Q: The target is a Roadblock/LAMTOR2 domain-containing protein from Heterotrichida.

Target sequence: MASLQQYVENCGRWLDAVTLIISDNNGVEIASWGDKIEDLQLACAIFQSSVDNLGKLTIGKGKSLTLRFGSKILIQQNLNSIYATVVLPVDGSIGKVFTNFEKLEKDLKPLIDLISSREN

Starting nanobody sequence: QVQLQESGGGLVQAGGSLRLSCAVSGITVSDYPMYWYRQAPGKQRELVAIIFLLGQILYADSAKGRFTISRDNTKNTVYLQMDNLKPEDTAVYYCNAVNYRRDYWGQGTQVTVSS

Co-folded model of the target and the binder:
């Protein structure tokens, strides 16, 4: 738990993010760092539902959603059983997020599995 | 073909030091989080240390302050420096490379710490 929180904080800072949330298949927060955004849990649930519904199409699995709001950019990534939600300032680097999401997935999945295994 | 080969184990007196190496071929160590585990006779395999792709390191409580994990990307090798060894550190030590699709293990190297 403490190691996962520190890892997520370092990622958030490195990405210059306002907020970083890691959530499970049900949209439930596993770890988070950054500014608290009141309606962000709803965005996590909506993305989860969208990935589930799009999985019914033959074109393939939904991977990412990017939304530009007036003052923020929201990027959501399907990391195959875990989900990342990144909030950037309006001038933030979308490319930096996408370039690094593979490393994020590779680091997070075994770490989350390890923590779950220790709790059992 | 992927191979992880541990070396550097052996017999050492309590208080001594060993440096384990995990030479990797077939994959690039900078593409995987790298783990060290150990398994003592009659016990379950336990985590010792992790080095992450984004550069962070995690140690088990039993290893903190005594063991150091490191990675040399030019040699495609991961290390575990073990200092102030205790008899309870006696185990087979394994390196492990994991991503969501693949789980690669070495054959292990025996570390025996005499009192």
């Amino acid at each position: 738990m403490a190691s996962l929180q520190q890892y997520v904080e370092n990622c958030g800072r490195w990405l210059d993010a306002v907020t970083l949330i890691i959530s499970d298949n049900n949209g439930v927060e596993i770890a988070s760092w950054g500014d608290k955004i009141e309606d962000l849990q709803l965005a996590c649930a909506i993305f989860q539902s969208s990935v589930d519904n799009l999985g019914k199409l033959t074109i393939g699995k939904g991977k990412s959603l990017t939304l530009r709001f007036g003052s923020k950019i929201l990027i959501q990534q399907n990391l195959n059983s875990i989900y990342a939600t990144v909030v950037l300032p309006v001038d933030g680097s979308i490319g930096k997020v996408f370039t690094n999401f593979e490393k994020l997935e590779k680091d997070l999945k075994p770490l989350i599995d390890l923590i779950s295994s220790r709790e059992n | 073909q992927v191979q992880l080969q541990e070396s550097g184990g052996g017999l050492v007196q309590a208080g001594g030091s060993l440096r384990l190496s995990c030479a990797v071929s077939g994959i690039t160590v900078s593409d995987y989080p790298m783990y060290w585990y150990r398994q003592a006779p009659g016990k379950q395999r336990e985590l010792v240390a992790i080095i992450f792709l984004l550069g962070q390191i995690l140690y088990a409580d039993s290893a903190k302050g005594r063991f150091t994990i490191s990675r040399d990307n030019t040699k495609n090798t991961v290390y575990l420096q073990m200092d102030n060894l205790k008899p309870e550190d006696t185990a087979v030590y394994y390196c492990n490379a994991v991503n969501y699709r693949r789980d690669y293990w070495g054959q292990g190297t025996q570390v025996t710490v005499s009192s």

A: All structures and outcomes here are computed predictions, and none has been tested by experiment.

Q: With residues numbered sequentially along each chain, the first step is Y100R in the binder's CDR3. How does it fare?

A: It ranks lower than the starting design. An aromatic ring gives way to a long, positively charged side chain, but neither version is placed reliably on the target, so no contact explains the result. The starting design remains the template, the best design so far, on which each step builds.

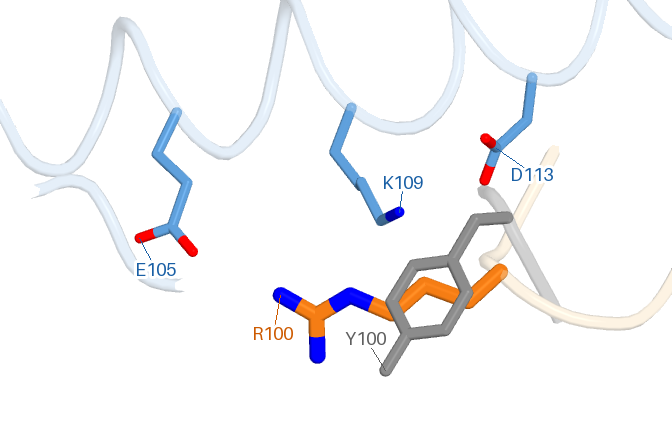
Y100R with target E105, K109 and D113, the old binder laid onto the new pose, the old side chain gray, the new one orange and target residues blue. Only one of the repeated predictions is pictured each time, with dashes for its possible hydrogen bonds; some don't hold up in repeat predictions, and the text doesn't count them.

Q: What does P33V do in CDR1?

A: This mutation is predicted to be harmful. Valine lifts the constraint that proline's ring puts on the backbone, which might loosen the loop. The binding position is uncertain both before and after, so that is only a guess. The template keeps its proline.

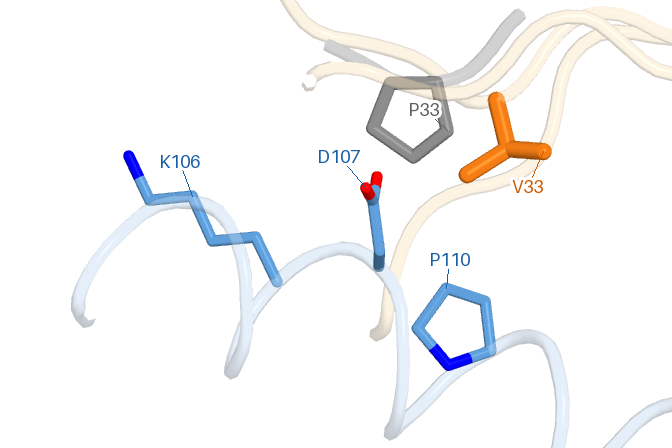
P33V with target K106, D107 and P110.

Q: And L54F+Q56L in CDR2?

A: The variant is expected to be a weaker binder and is set aside. It adds an aromatic ring at one position and replaces a polar amide with a hydrocarbon at the other. The greasier loop still finds no well-defined site, and the effects of the two mutations cannot be separated.

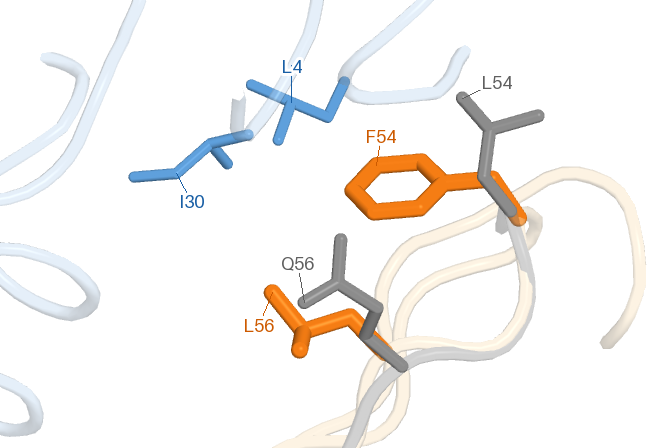
L54F+Q56L with target L4 and I30, the old binder laid onto the new pose.

Q: How about L54R+Y100W, which changes CDR2 and CDR3 together?

A: It ranks lower, leaving the template as it is. Arginine brings a charge to CDR2 and tryptophan a larger ring to CDR3. Both residues are common at interfaces, but here the placement remains too uncertain to say what either touches.

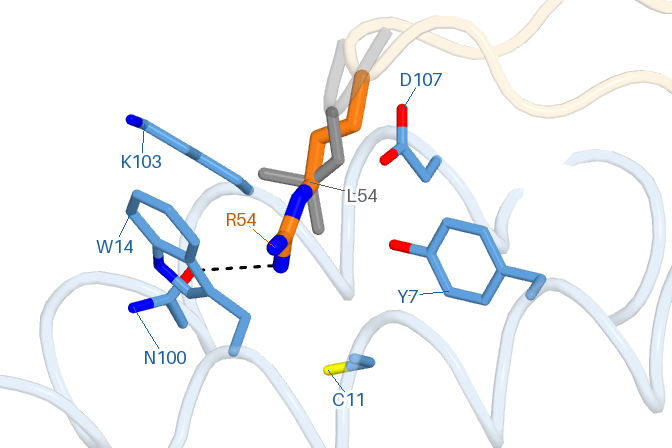
L54R with target Y7, C11, W14, N100, K103 and D107.

Q: What happens with L53R in CDR2?

A: The prediction is that it is harmful, so it is dropped. A hydrophobic side chain becomes a longer, positively charged one. With no dependable pose for either design, the loss cannot be traced to a particular target residue.

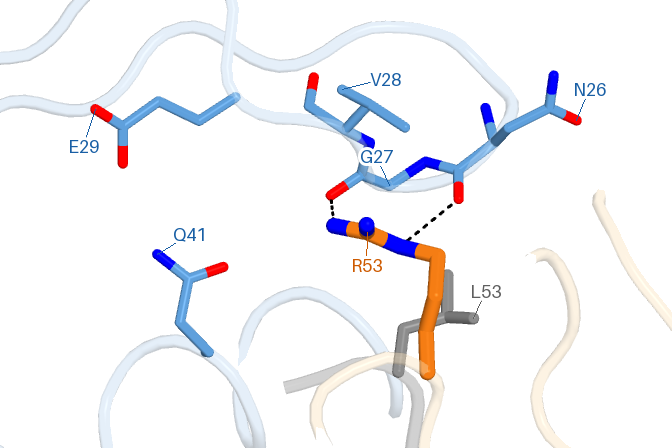
L53R with target N26, G27, V28, E29 and Q41, the old binder laid onto the new pose.

Q: What comes of P33V+Q56A?

A: The pair ranks lower, and the starting design is still the template. The valine already tried in CDR1 is joined by an alanine that removes a hydrogen-bonding amide from CDR2. The binder again lacks a clear position on the target, so contacts offer no explanation.

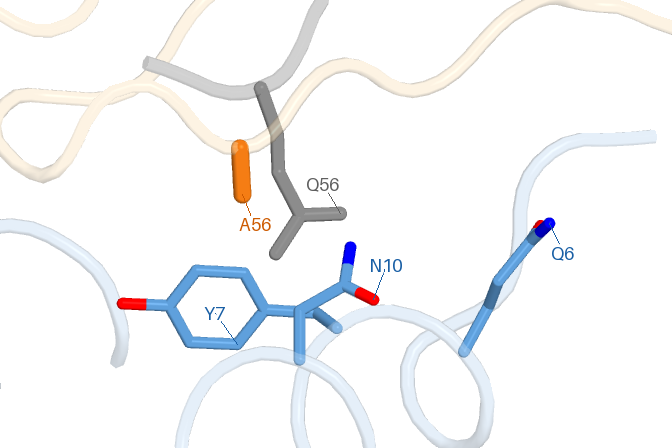
Q56A with target Q6, Y7 and N10.

Q: And L53V in CDR2?

A: The modelled interface improves, and this design becomes the template. Where the leucine version has no settled placement, the binder now sits against a helical face of the target. Its V53 rests against target K103, K106 and D107, and its backbone forms a hydrogen bond to D107.

Lysines have long hydrocarbon stems that a small hydrophobic residue can lie against. Valine is shorter than leucine or arginine, so it plausibly fits there while letting the loop come close enough for that bond.

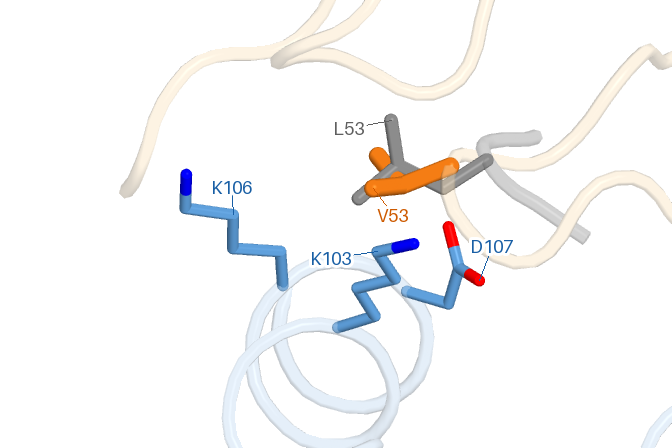
L53V with target K103, K106 and D107.

Q: How does L54T+Y100N compare?

A: It ranks far higher, and both mutations enter the template. Before, binder L54 lies against target W14, N100 and K103, with a backbone hydrogen bond to D107. T54 keeps that bond, touches target Y7 and K103, and adds a side-chain hydrogen bond to D107. In CDR3, binder Y100 only grazes target D113, and the asparagine replacing it makes no lasting contact.

Elsewhere, the backbone of binder D31 gains a hydrogen bond to target K106, and binder Q56 gains one to the backbone of target Y7. Binder L58 and V98 lose their packing against target Q6 and P110, respectively. Threonine's hydroxyl is a natural partner for aspartate and may help seat the loop, but this step cannot assign the gain to either mutation alone.

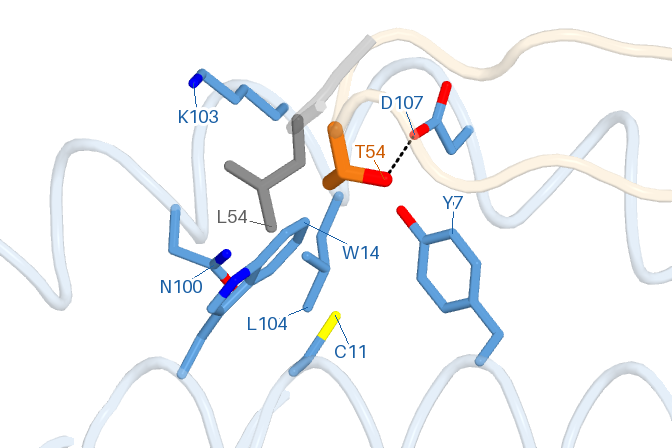
L54T with target Y7, C11, W14, N100, K103, L104 and D107.

Q: What about D31F+F52L, across CDR1 and CDR2?

A: This is expected to be a much weaker binder, and it is not kept. In the template, binder D31 bonds to target K106 through its backbone, and the ring of binder F52 presses against target Y7, D107 and L111. The variant has no reliable pose. Leucine may fill the ring's space poorly, or losing a negative charge beside a lysine may matter.

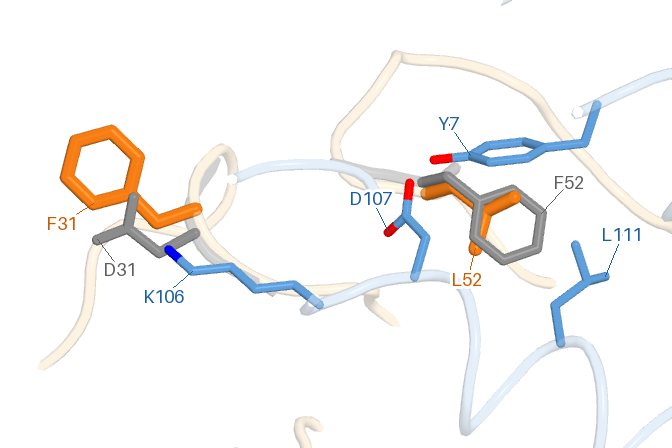
D31F+F52L with target Y7, K106, D107 and L111.

Q: And with tyrosine instead, D31Y+F52L?

A: It also ranks far below the template, which stands. The placement becomes uncertain, and with it the contacts made by binder D31 and F52. Adding a hydroxyl to the ring at position 31 does not rescue the design. F52L is a reasonable suspect, but both steps also replace aspartate with an aromatic residue, so the cause stays open.

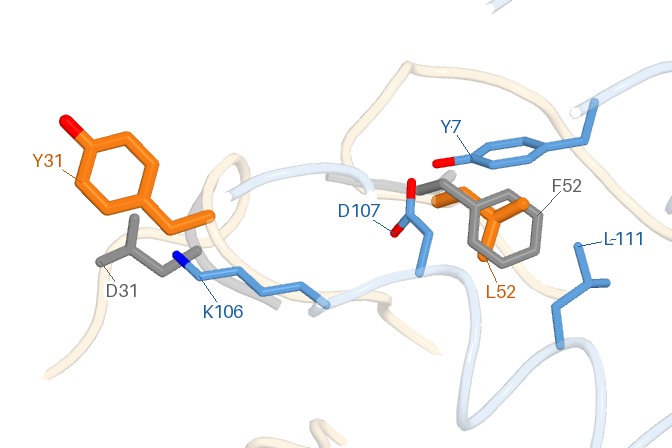
D31Y+F52L with target Y7, K106, D107 and L111.

Q: What is the effect of L58N in CDR2?

A: The modelled interface deteriorates sharply, so leucine stays. Binder L58 only brushes target S3 and L111, and N58 is just as lightly engaged with S3 and Q6. Binder V98 even regains its contact with target P110. A polar amide may suit the surroundings of target L111 less well, but such faint contacts do not explain so large a loss.

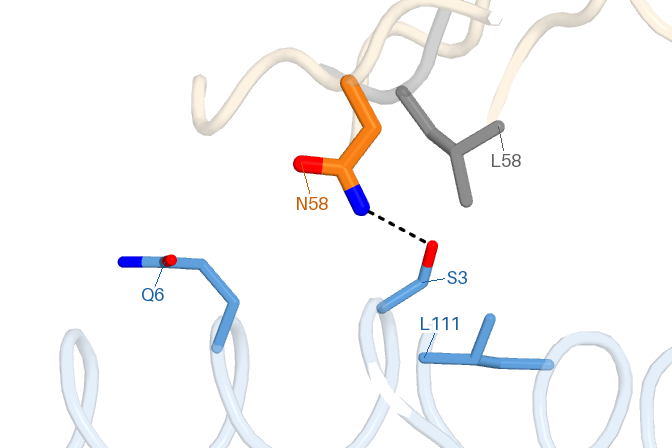
L58N with target S3, Q6 and L111.

Q: Where does T54L+Q56P land?

A: Far lower in the ranking, and the template is unchanged. Binder T54 bonds to target D107 through both side chain and backbone, while binder Q56 lies against target Y7 and N10, bonding to the backbone of Y7 and to N10. After the mutations, the binder has no well-defined position. Neither new side chain can form hydrogen bonds, and proline also restricts the backbone, so the loop probably loses its polar anchors and perhaps its shape.

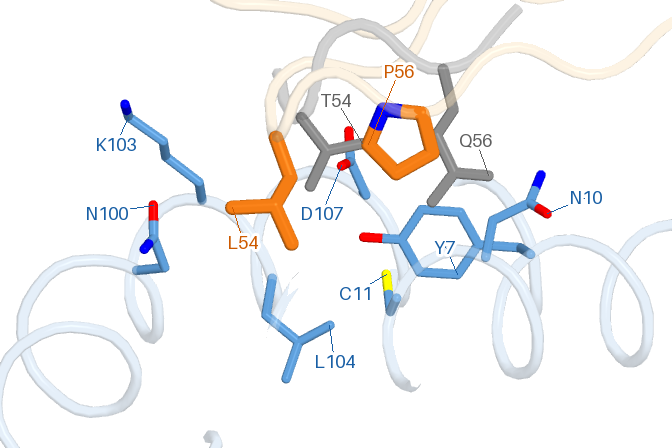
T54L+Q56P with target Y7, N10, C11, N100, K103, L104 and D107.

Q: How does N100R in the binder's CDR3 turn out?

A: It is predicted to be very harmful and is discarded. Binder N100 has no consistent partner, whereas R100 forms a salt bridge with target E105. That looks favorable in isolation, so the contacts do not account for the drop. An added charge pair does not by itself make a better design.

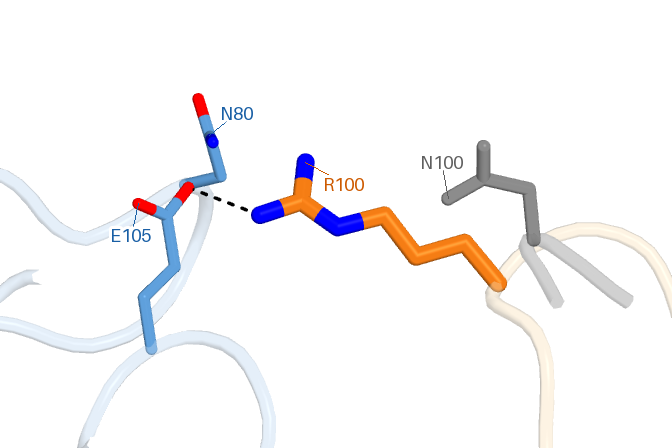
N100R with target N80 and E105.

Q: What does Y35I+I50A do, in CDR1 and CDR2?

A: The modelled interface improves greatly, making this the new template. Binder Y35 only skims target P110, while I35 sits against target L114. At binder position 50, isoleucine and alanine alike make only slight contact with L114. Nearby, binder F52 leaves target Y7 and gains M1 and P110, and binder Q56 also reaches M1.

Both mutations shrink a side chain, which may let the binder settle more closely over the hydrophobic patch around target P110, L111 and L114. Isoleucine against leucine is a good nonpolar match, though neither mutation is tested alone.

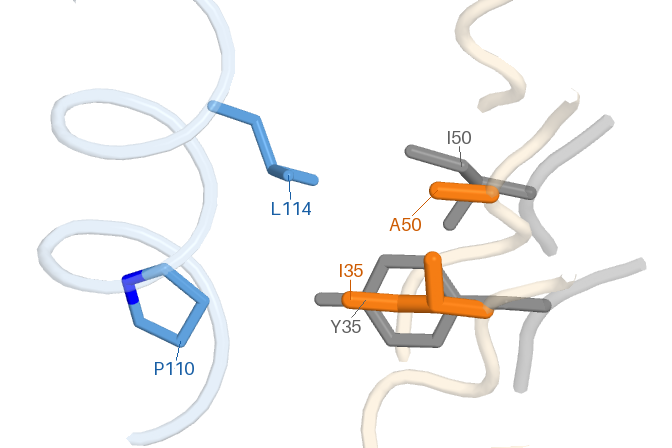
Y35I+I50A with target P110 and L114.

Q: And V53K+L58M in CDR2?

A: A much weaker binder is expected, so neither mutation is carried forward. In the template, binder V53 fits against target K103, K106 and D107, and binder L58 now rests on target L114. The variant cannot be placed with confidence. A lysine beside two target lysines may be repelled or simply too long, and flexible methionine may replace leucine poorly, but their shares are unknown.

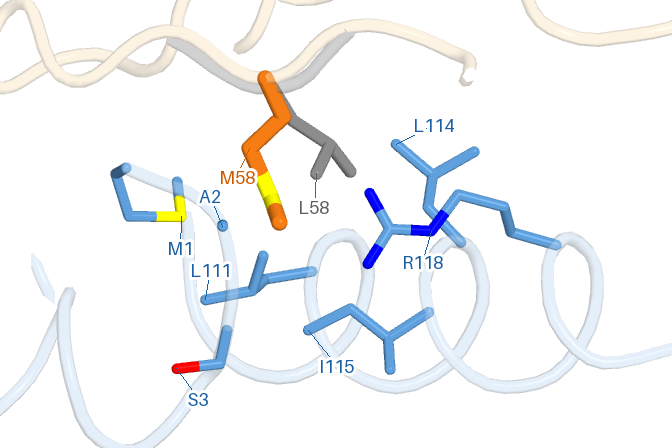
L58M with target M1, A2, S3, L111, L114, I115 and R118, the variant laid onto the earlier design's pose.

Q: How does I35V+F52Y fare?

A: It ranks far lower, and the template holds. Binder I35 contacts target L114, and binder F52 nestles among target M1, D107, P110 and L111. With the two mutations, no dependable pose remains. Valine may fall short of L114, and tyrosine may push a hydroxyl into a largely nonpolar space. Either or both could be responsible, conservative as they look.

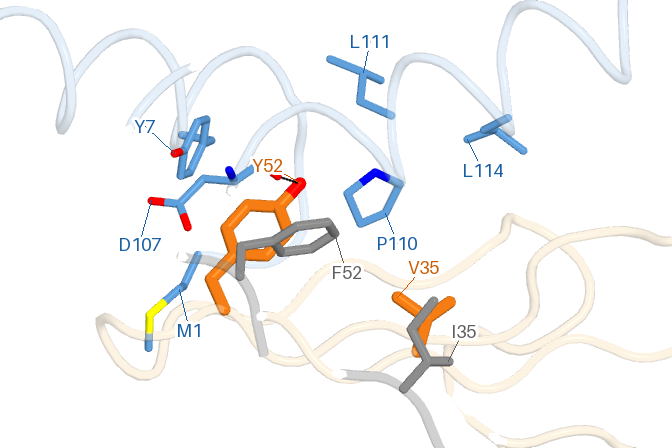
I35V+F52Y with target M1, Y7, D107, P110, L111 and L114.

Q: Which design is best overall?

A: The one carrying Y35I+I50A+L53V+L54T+Y100N. It ranks far higher than the start, and its interface is predicted with confidence.

Final nanobody sequence: QVQLQESGGGLVQAGGSLRLSCAVSGITVSDYPMIWYRQAPGKQRELVAAIFVTGQILYADSAKGRFTISRDNTKNTVYLQMDNLKPEDTAVYYCNAVNNRRDYWGQGTQVTVSS

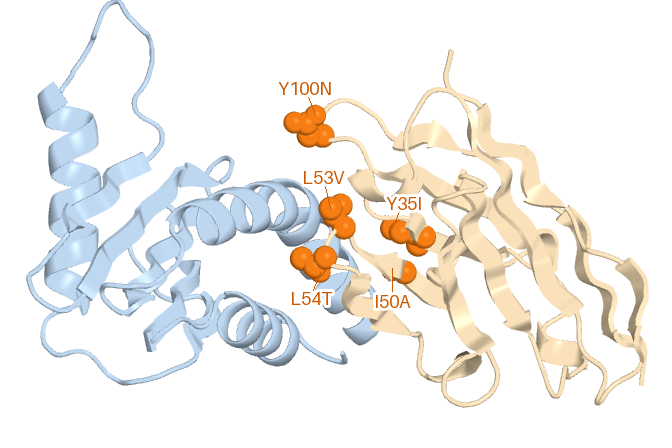
The whole final complex, with the target pale blue, the binder pale orange and the side chains that differ from the start as orange spheres.

Q: What does this target want from a binder?

A: The predictions favor an interface led by CDR2 and anchored on target D107. Compact V53 and T54 in the binder both bond to it through their backbones, and the threonine adds its hydroxyl. The amide of binder Q56 bonds to target N10 and the backbone of Y7. The backbones of binder D31, I57 and Y59 add bonds to target K106, M1 and R118, respectively.

Beside this polar anchor, they favor nonpolar cover for target P110, L111 and L114. Binder F52 spans the first two, P33 and V98 meet P110, and I35, L58 and framework L47 gather on L114, with a small alanine at position 50 alongside.

They disfavor long, positively charged residues at binder positions 53 and 100, asparagine at 58 and valine at 33. Every variant that replaces F52 or Q56 also ranks lower, though always with a second mutation present, so the phenyl ring and the amide are the safer predicted choices there.